# Editing a minibinder against cystatin-B

The target is cystatin-B from Polypteridae.

Target sequence: MDEVCGGWTAVKPADDHVKAICNQAQHDVEKQEGKHYQEFLALKYRSQLVNGTNYLIEVQVAHNECLHLKIHQSLPCYGNQTKVTGVQKKKPSDELHVF

Starting binder, a 65-residue minibinder: GLTPEERRFERRVRRNDRELRRLNPDYEAVDPRPYLGRMTRADRRMVLRQQRKAIRQHRRARAAQ

Predicted starting complex, target first:
């Protein structure tokens, strides 16, 4: 059973908000990974309430290649900052696990 | 200097951050000090309410295991 660690939600399809977060993060992910991605499509995500919100997002970057991104978005009063805190290279068959 | 109200808020935030880190070892706290001068009373309440919601959710998740 995939435990609800720290109040992470079940997996949900990406919505407009998560897609925007993903777009904002693309440059930083490319810099960290040393690659430019022609395709960078948010597919699904999990979220966790903290001092703001943590996201785990599955992003399709090629036909059979995904990234799992961990991202923190701060509260409005803390500037609405988006910070990439983790990147994992994955396949579409891999489950979106908490990391 | 911090006002008494700001100091009390900071203490409350730190206490809640400690509990969140205990419940979630990977929890990353946000230092509120750089933001205090721009925060309204409503902003401070929102921060504390957010933390309490997160604590309740983490505790419910543990209890259900």
């Amino acid at each position: 059973m995939d435990e609800v660690c720290g109040g992470w939600t079940a997996v949900k399809p990406a919505d407009d908000h998560v897609k925007a977060i993903c777009n904002q993060a693309q440059h930083d992910v490319e810099k960290q990974e040393g690659k430019h991605y022609q395709e960078f499509l948010a597919l699904k995500y999990r979220s966790q309430l903290v001092n703001g919100t943590n996201y785990l997002i599955e992003v399709q970057v090629a036909h059979n290649e995904c990234l799992h991104l961990k991202i923190h978005q701060s509260l409005p009063c803390y500037g609405n900052q988006t910070k990439v805190t983790g990147v994992q290279k994955k396949k579409p068959s891999d489950e979106l696990h908490v990391f | 200097g911090l006002t008494p109200e700001e100091r009390r808020f900071e203490r409350r935030v730190r206490r809640n951050d400690r509990e969140l880190r205990r419940l979630n070892p990977d929890y990353e706290a946000v230092d509120p000090r750089p933001y205090l001068g721009r925060m309204t009373r409503a902003d401070r309440r929102m921060v504390l309410r957010q933390q309490r919601k997160a604590i309740r959710q983490h505790r419910r998740a543990r209890a259900a295991q």

Every structure and binding outcome here comes from prediction, and none from measurement.

## Candidate 1: D43V and A61E

Here D43V and A61E are examined together. Predicted binding is greatly diminished. In the parent sequence, the best design so far, both residues lie in helix 3, with D43 against the target's C77 and A61 against its V4. The edits remove one negative charge and introduce another, but the variant cannot be placed reliably, so their effects remain unresolved.

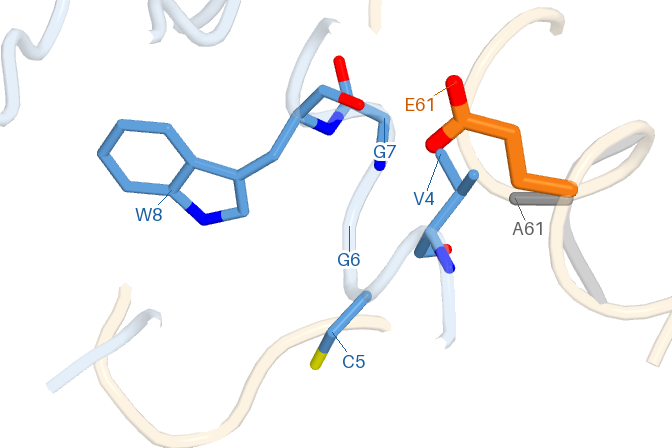
A61E overlaid on the parent's pose near target V4, G6 and G7, with the old side chain gray, the new one orange and target residues blue. Dashes in these pictures mark polar contacts in a single prediction; some don't hold up in repeat predictions, and the text doesn't count them.

## Candidate 2: Q50L and A61M

In the Q50L/A61M variant, predicted recognition of the target is far poorer than in the parent sequence. Binder Q50, in helix 3, hydrogen-bonds to the backbone of target V50 and G52 and rests against target L75. Leucine has no side-chain group for such bonds, while methionine adds bulk beside target V4. Either could matter, and no dependable pose emerges.

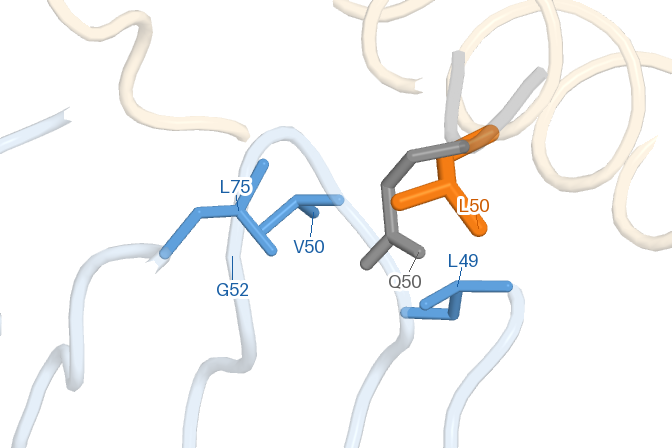
Q50L beside target L49, V50, G52 and L75.

## Candidate 3: V30F

V30F, in a loop of the binder, disfavors predicted binding. Valine touches the target's N51 and Y78, whereas phenylalanine keeps only Y78. Binder Y27 also loses its hydrogen bond to target N51, and binder V47 its contact with target Y78. The larger ring seems to unsettle neighboring contacts.

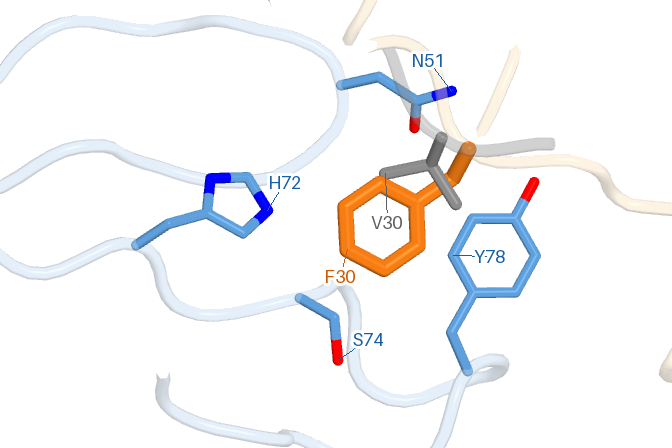
V30F among target N51, H72, S74 and Y78.

## Candidate 4: A54L and Q65N

Carrying A54L and Q65N, the binder is predicted to bind worse than the parent sequence. A54, in helix 3, sits against target L49, while the terminal Q65 only grazes target E3 and V4. Leucine may crowd a spot suited to a methyl group, but the pose is uncertain and neither edit is tested alone.

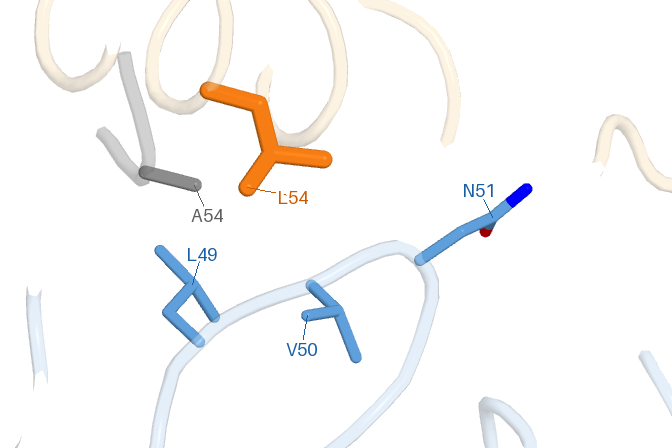
A54L near target L49, V50 and N51.

## Candidate 5: P32V and M39Y

For predicted binding, P32V with M39Y is very harmful. Both are binder loop positions: P32 leans on target Y78, and M39 brushes target C77 and Y78. Losing proline frees the backbone, and tyrosine replaces a flexible chain with a broad ring. Either might disturb the fit, though the model offers no trustworthy complex to inspect.

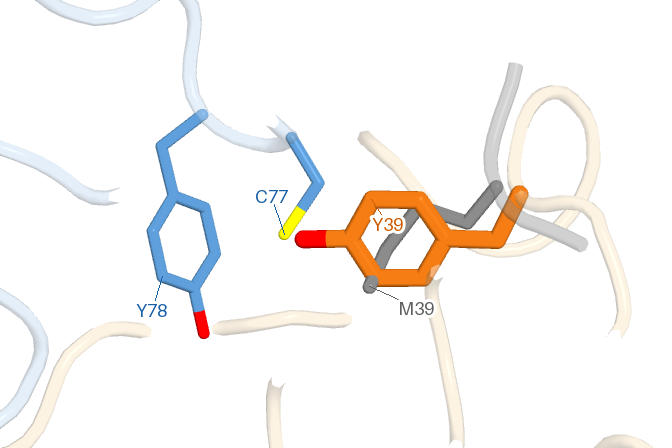
M39Y next to target C77 and Y78.

## Candidate 6: D17Q and V30K

Here D17Q and V30K are examined. Predicted binding falls sharply. D17, in helix 1, hydrogen-bonds to target N51, and binder V30 touches target N51 and Y78. Both edits make an already arginine-rich binder more positive around the same target residue. That may be unfavorable, but without a credible pose it remains conjecture.

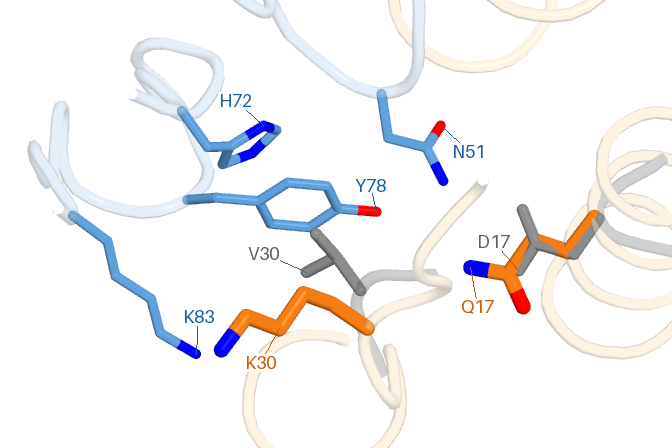
V30K and D17Q overlaid on the parent's pose, with target N51, H72, Y78 and K83.

## Candidate 7: E28R, Y35F and Q50M

In the E28R/Y35F/Q50M variant, modelled recognition is poorer than in the parent sequence. Binder loop position 28 makes no lasting contact before or after, and F35 in helix 2 preserves the tyrosine's packing against target Y78. Binder M50, however, loses the backbone hydrogen bonds and merely skims target L49, V50 and L75. Binder Y27 still touches target N51 but no longer hydrogen-bonds to it. Q50M is a plausible cause, although it is not isolated.

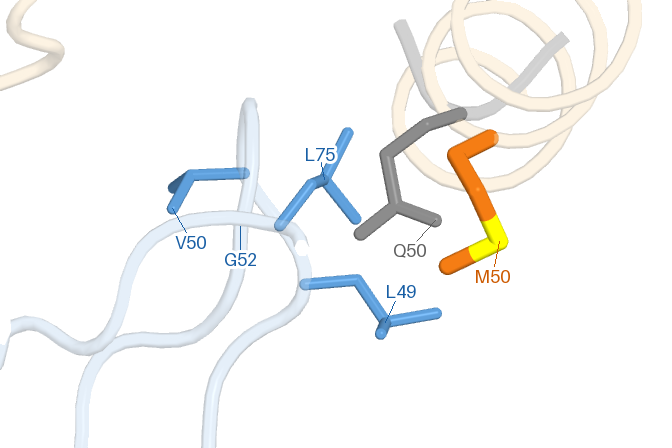
Q50M with target L49, V50, G52 and L75.

## Candidate 8: Y27F, A29Y and A61I

Together, Y27F, A29Y and A61I disfavor predicted binding. In the binder's loop, Y27 lies against target V50 and hydrogen-bonds to target N51, which A29 only just reaches. The edits delete the tyrosine's hydroxyl, add a ring nearby and enlarge the helix 3 residue facing target V4. The variant's placement is too uncertain to tell which matters.

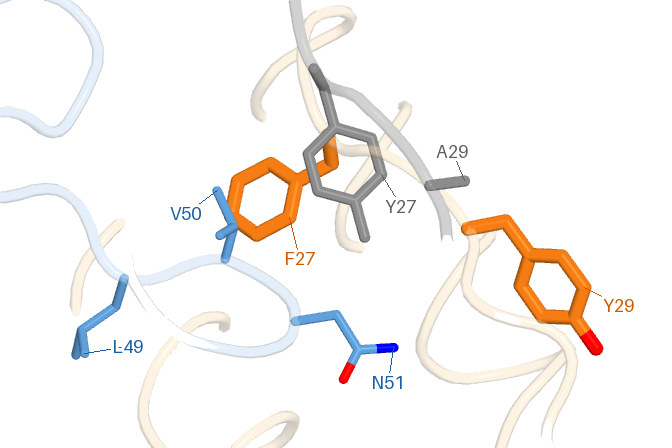
Y27F and A29Y near target L49, V50 and N51.

## Candidate 9: V30E

Carrying V30E, the binder is predicted to bind better than the parent sequence. The glutamate leaves target N51, keeps contact with target Y78 and hydrogen-bonds to target H72. Binder Y35 gains a hydrogen bond to the backbone of target Y78, and binder A54 now meets target V50, although binder Y27 loses its bond to target N51.

Glutamate may succeed because its methylene groups can pack against a ring while its carboxylate accepts a hydrogen bond, which the side chains of phenylalanine and lysine cannot accept in the same way. V30E is carried forward.

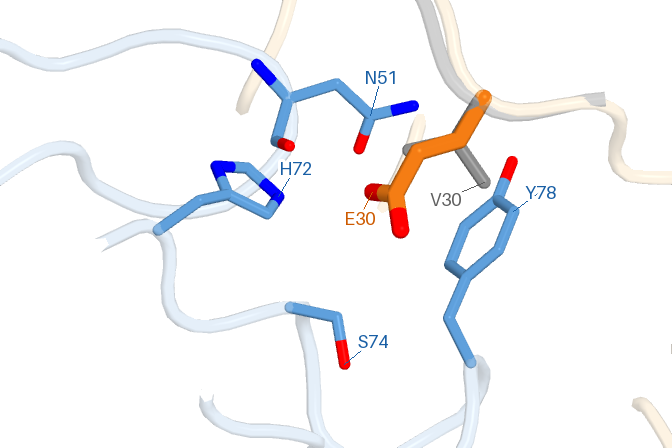
V30E among target N51, H72, S74 and Y78.

## Candidate 10: Y35F, V47Y and Q50T

For predicted binding, the combination of Y35F, V47Y and Q50T is severely harmful. Phenylalanine lacks the hydroxyl of binder Y35, which now hydrogen-bonds to the target's Y78 backbone. In helix 3, tyrosine enlarges V47 where it meets target L75 and Y78, and threonine may be too short to reach the backbone of target V50 and G52. No convincing pose is found to separate these possibilities.

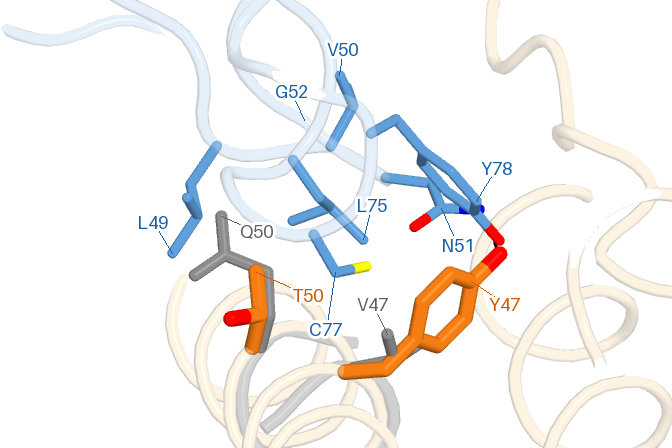
V47Y and Q50T with target V50, G52, L75 and Y78.

## Candidate 11: E28H

Here E28H is examined alone. Predicted binding is greatly diminished by it. The binder's loop glutamate has no persistent target contact, and histidine only brushes target K83. Binder Y27 gains contact with target N51, and binder H58 a hydrogen bond to the backbone of target L49. These contacts do not explain the decline.

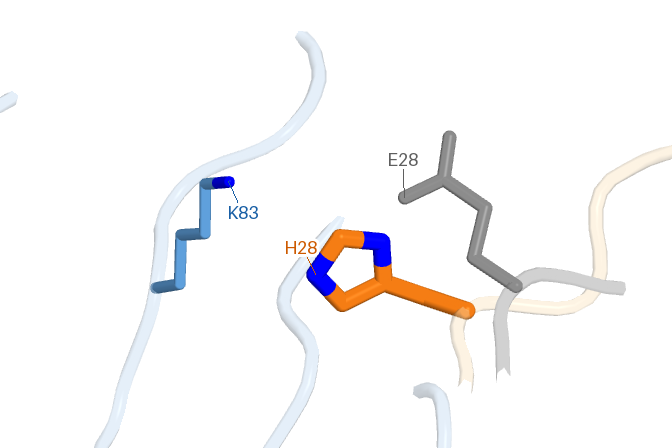
E28H near target K83.

## Candidate 12: E5A

In the E5A variant, predicted recognition is about equal to that of the parent sequence. Neither residue at this helix 1 position engages the target steadily, so the charge appears dispensable. The edit is not kept.

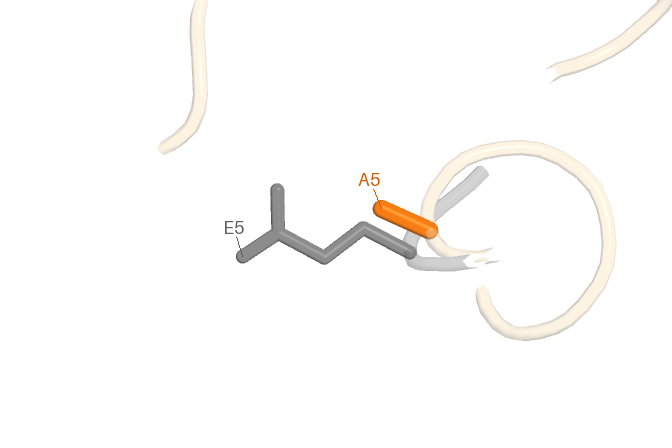
E5A, with no target residue close enough to draw.

## Candidate 13: D31A, M39I and Q50H

As a set, D31A, M39I and Q50H disfavor predicted binding. Binder H50 retains the hydrogen bonds to the backbone of target V50 and G52 and the contact with target L75. In the binder's loops, position 31 shifts its glancing contact from target Y78 to N51, and I39 loses methionine's packing against target C77 and Y78.

Binder D17 and Y27 gain hydrogen bonds to target N51, but binder E30 lets go of target H72 and Y78, and binder Y35 loses its bond to target Y78. The weakened hold around that tyrosine may outweigh the gains.

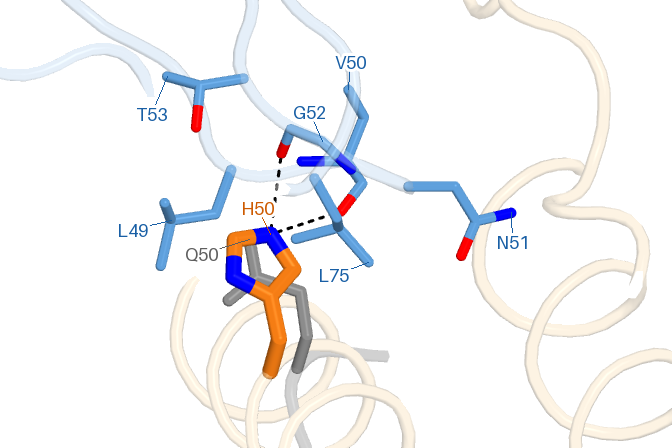
Q50H beside target V50, G52 and L75.

## Candidate 14: E6Q and R21A

Carrying E6Q and R21A, the binder is predicted to bind better than the parent sequence. Both edits remove a charge from helix 1, and neither position holds a steady target contact before or after. The contacts leave the gain unexplained, and neither edit can be credited alone. Both join V30E in the parent sequence.

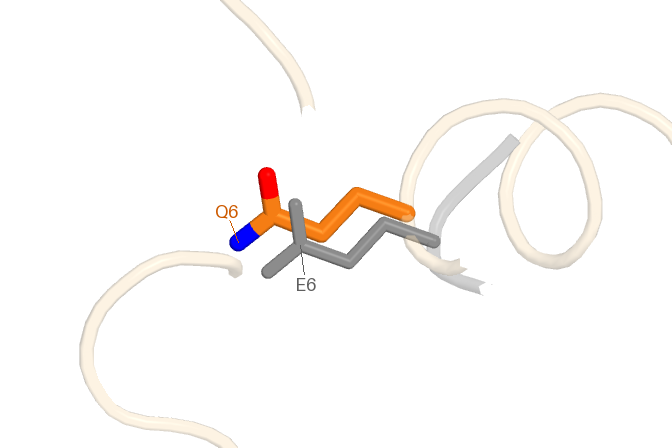
E6Q, with no target residue within drawing range.

## Candidate 15: E28H and H58A

For predicted binding, E28H with H58A is very harmful. Binder position 28 stays out of regular contact. In helix 3, H58 hydrogen-bonds to the backbone of target G6 and touches target G6 and Q48, while alanine keeps only the G6 packing. That loss may contribute, but E28H alone already produced a large predicted decline.

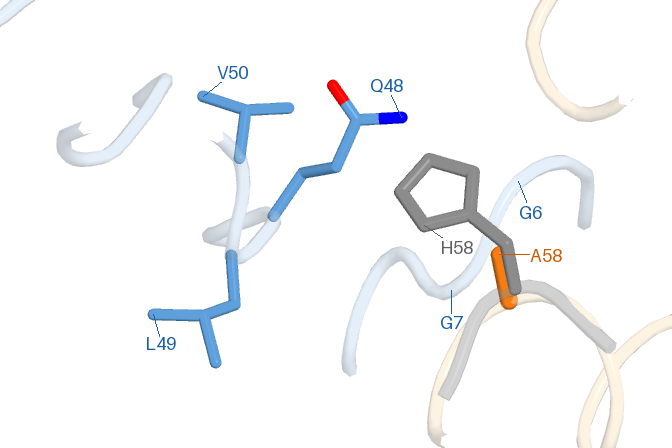
H58A near target G6, G7, Q48 and L49.

## Candidate 16: M46W and A61Y

Here M46W and A61Y are examined, both in helix 3. Predicted binding drops steeply. Binder M46 rests on target C77, and binder A61 lightly touches target E3, V4, G6 and G7. Large rings may not fit these sites, though no reliable complex is obtained. Each enlargement of A61 has accompanied an uncertain pose, but always alongside other edits.

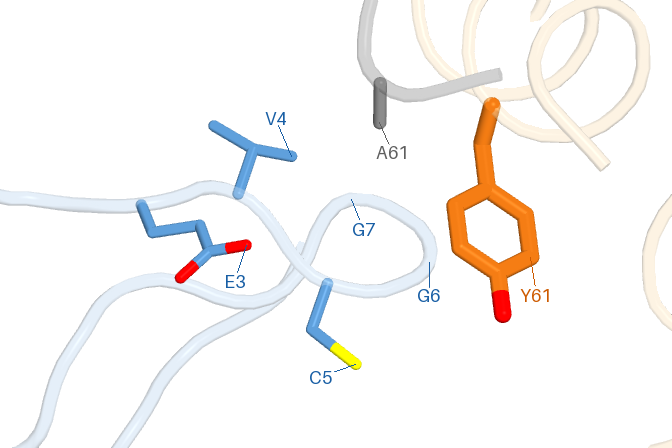
A61Y beside target E3, V4, G6 and G7.

## Candidate 17: D31S

In the D31S variant, predicted recognition is poorer than in the parent sequence. Aspartate and serine both just skim target Y78, so contacts do not account for the difference. The aspartate may help shape the binder's loop or balance its charge.

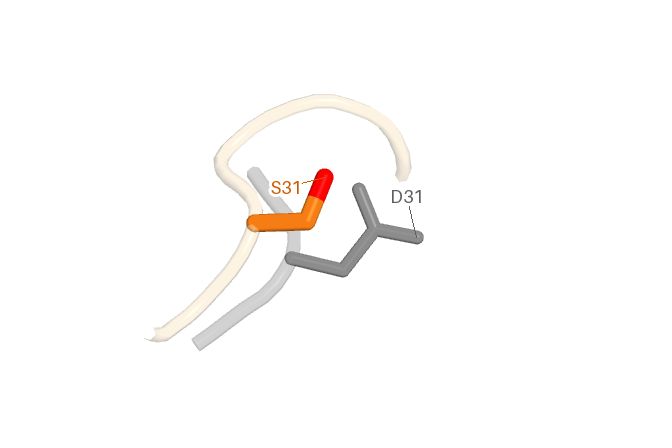
D31S, with no target residue near enough to show.

## Candidate 18: V13A, Y27A and E28H

Together, V13A, Y27A and E28H favor predicted binding. In helix 1, A13 gives up valine's faint contact with target Y78. In the binder's loop, A27 only grazes target V50, where tyrosine packed, while H28 settles against target H72. Binder D17 gains packing and a hydrogen bond with target N51, and the backbone of binder D26 hydrogen-bonds to target N54. Binder E30 loses its bond to target H72, and binder M39 its contact with target Y78.

E28H fared badly in both candidates that retained Y27. Removing that ring may let the loop shift so that histidine reaches the target's strands, although no variant separates Y27A from V13A. All three edits are carried forward.

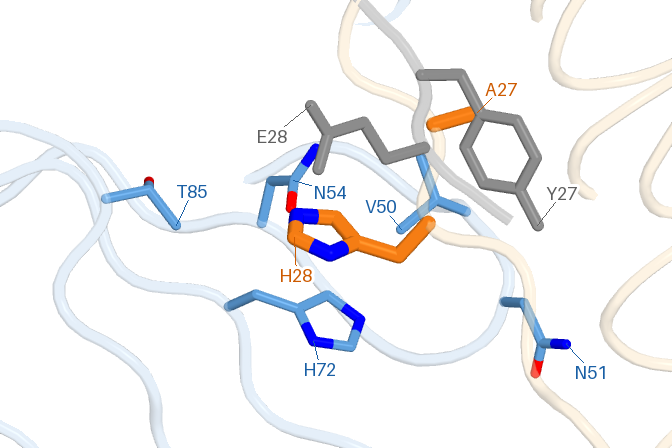
E28H and Y27A with target V50, N51, N54 and H72.

## Candidate 19: D31P, P32L and G37A

Carrying D31P, P32L and G37A, the binder is predicted to bind worse than the parent sequence. Binder L32 keeps proline's contact with target Y78, and neither loop position 31 nor helix 2 position 37 engages the target before or after. Yet packing is lost between binder D17, M39 and V47 and target N51, C77 and L75, respectively. Moving a proline and replacing a glycine may alter the backbone that positions these residues.

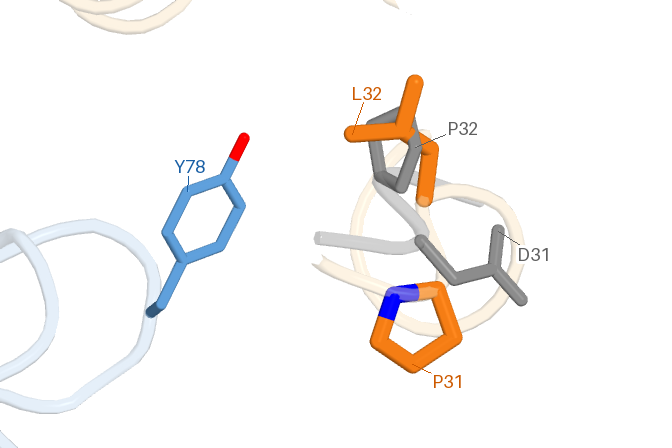
P32L and D31P near target Y78.

## What the target wants from a binder

The best design is candidate 18, which carries E6Q, V13A, R21A, Y27A, E28H and V30E. It is predicted to bind far better than the starting binder, with a confidently modelled interface.

Final sequence: GLTPEQRRFERRARRNDRELARLNPDAHAEDPRPYLGRMTRADRRMVLRQQRKAIRQHRRARAAQ

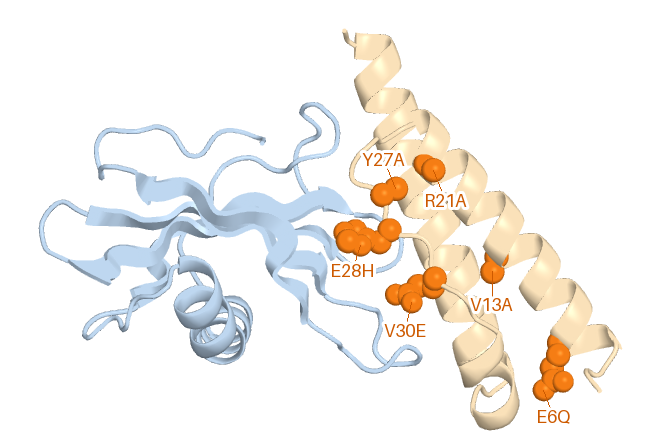
The whole final complex, with the target pale blue, the binder pale orange and side chains that differ from the start as orange spheres.

Along helix 3, the predictions favor keeping a polar side chain at binder position 50 that can reach the backbone of target V50 and G52. Glutamine does this, and histidine also makes the bonds, though in a poorer candidate. Binder K53, A54 and Q57 cover target L49, while H58 touches target Q48 and hydrogen-bonds to the target's L49 backbone. Small alanines fit at binder positions 54 and 61.

Around the target loop from L75 to Y78, the favored design offers close packing: binder E30, P32, Y35 and V47 surround Y78, with V47 also meeting L75, and binder M39 and D43 lie against C77. Glutamate is preferred at position 30, although its bond to target H72 does not persist.

Polar residues complete the modelled interface. Binder D17 hydrogen-bonds to target N51, and binder N24 to target Q48. Binder D26 forms a salt bridge with target K70 and a backbone hydrogen bond to target N54. Binder H28 packs against target H72, but is favored only in the company of A13 and A27.

The predictions argue against phenylalanine at binder position 30, serine at 31 and histidine at 28 on its own. More tentatively, since the evidence comes from combined edits, they discourage added bulk at 46, 47, 54 and 61, nonpolar or short side chains at 50, and replacement of P32.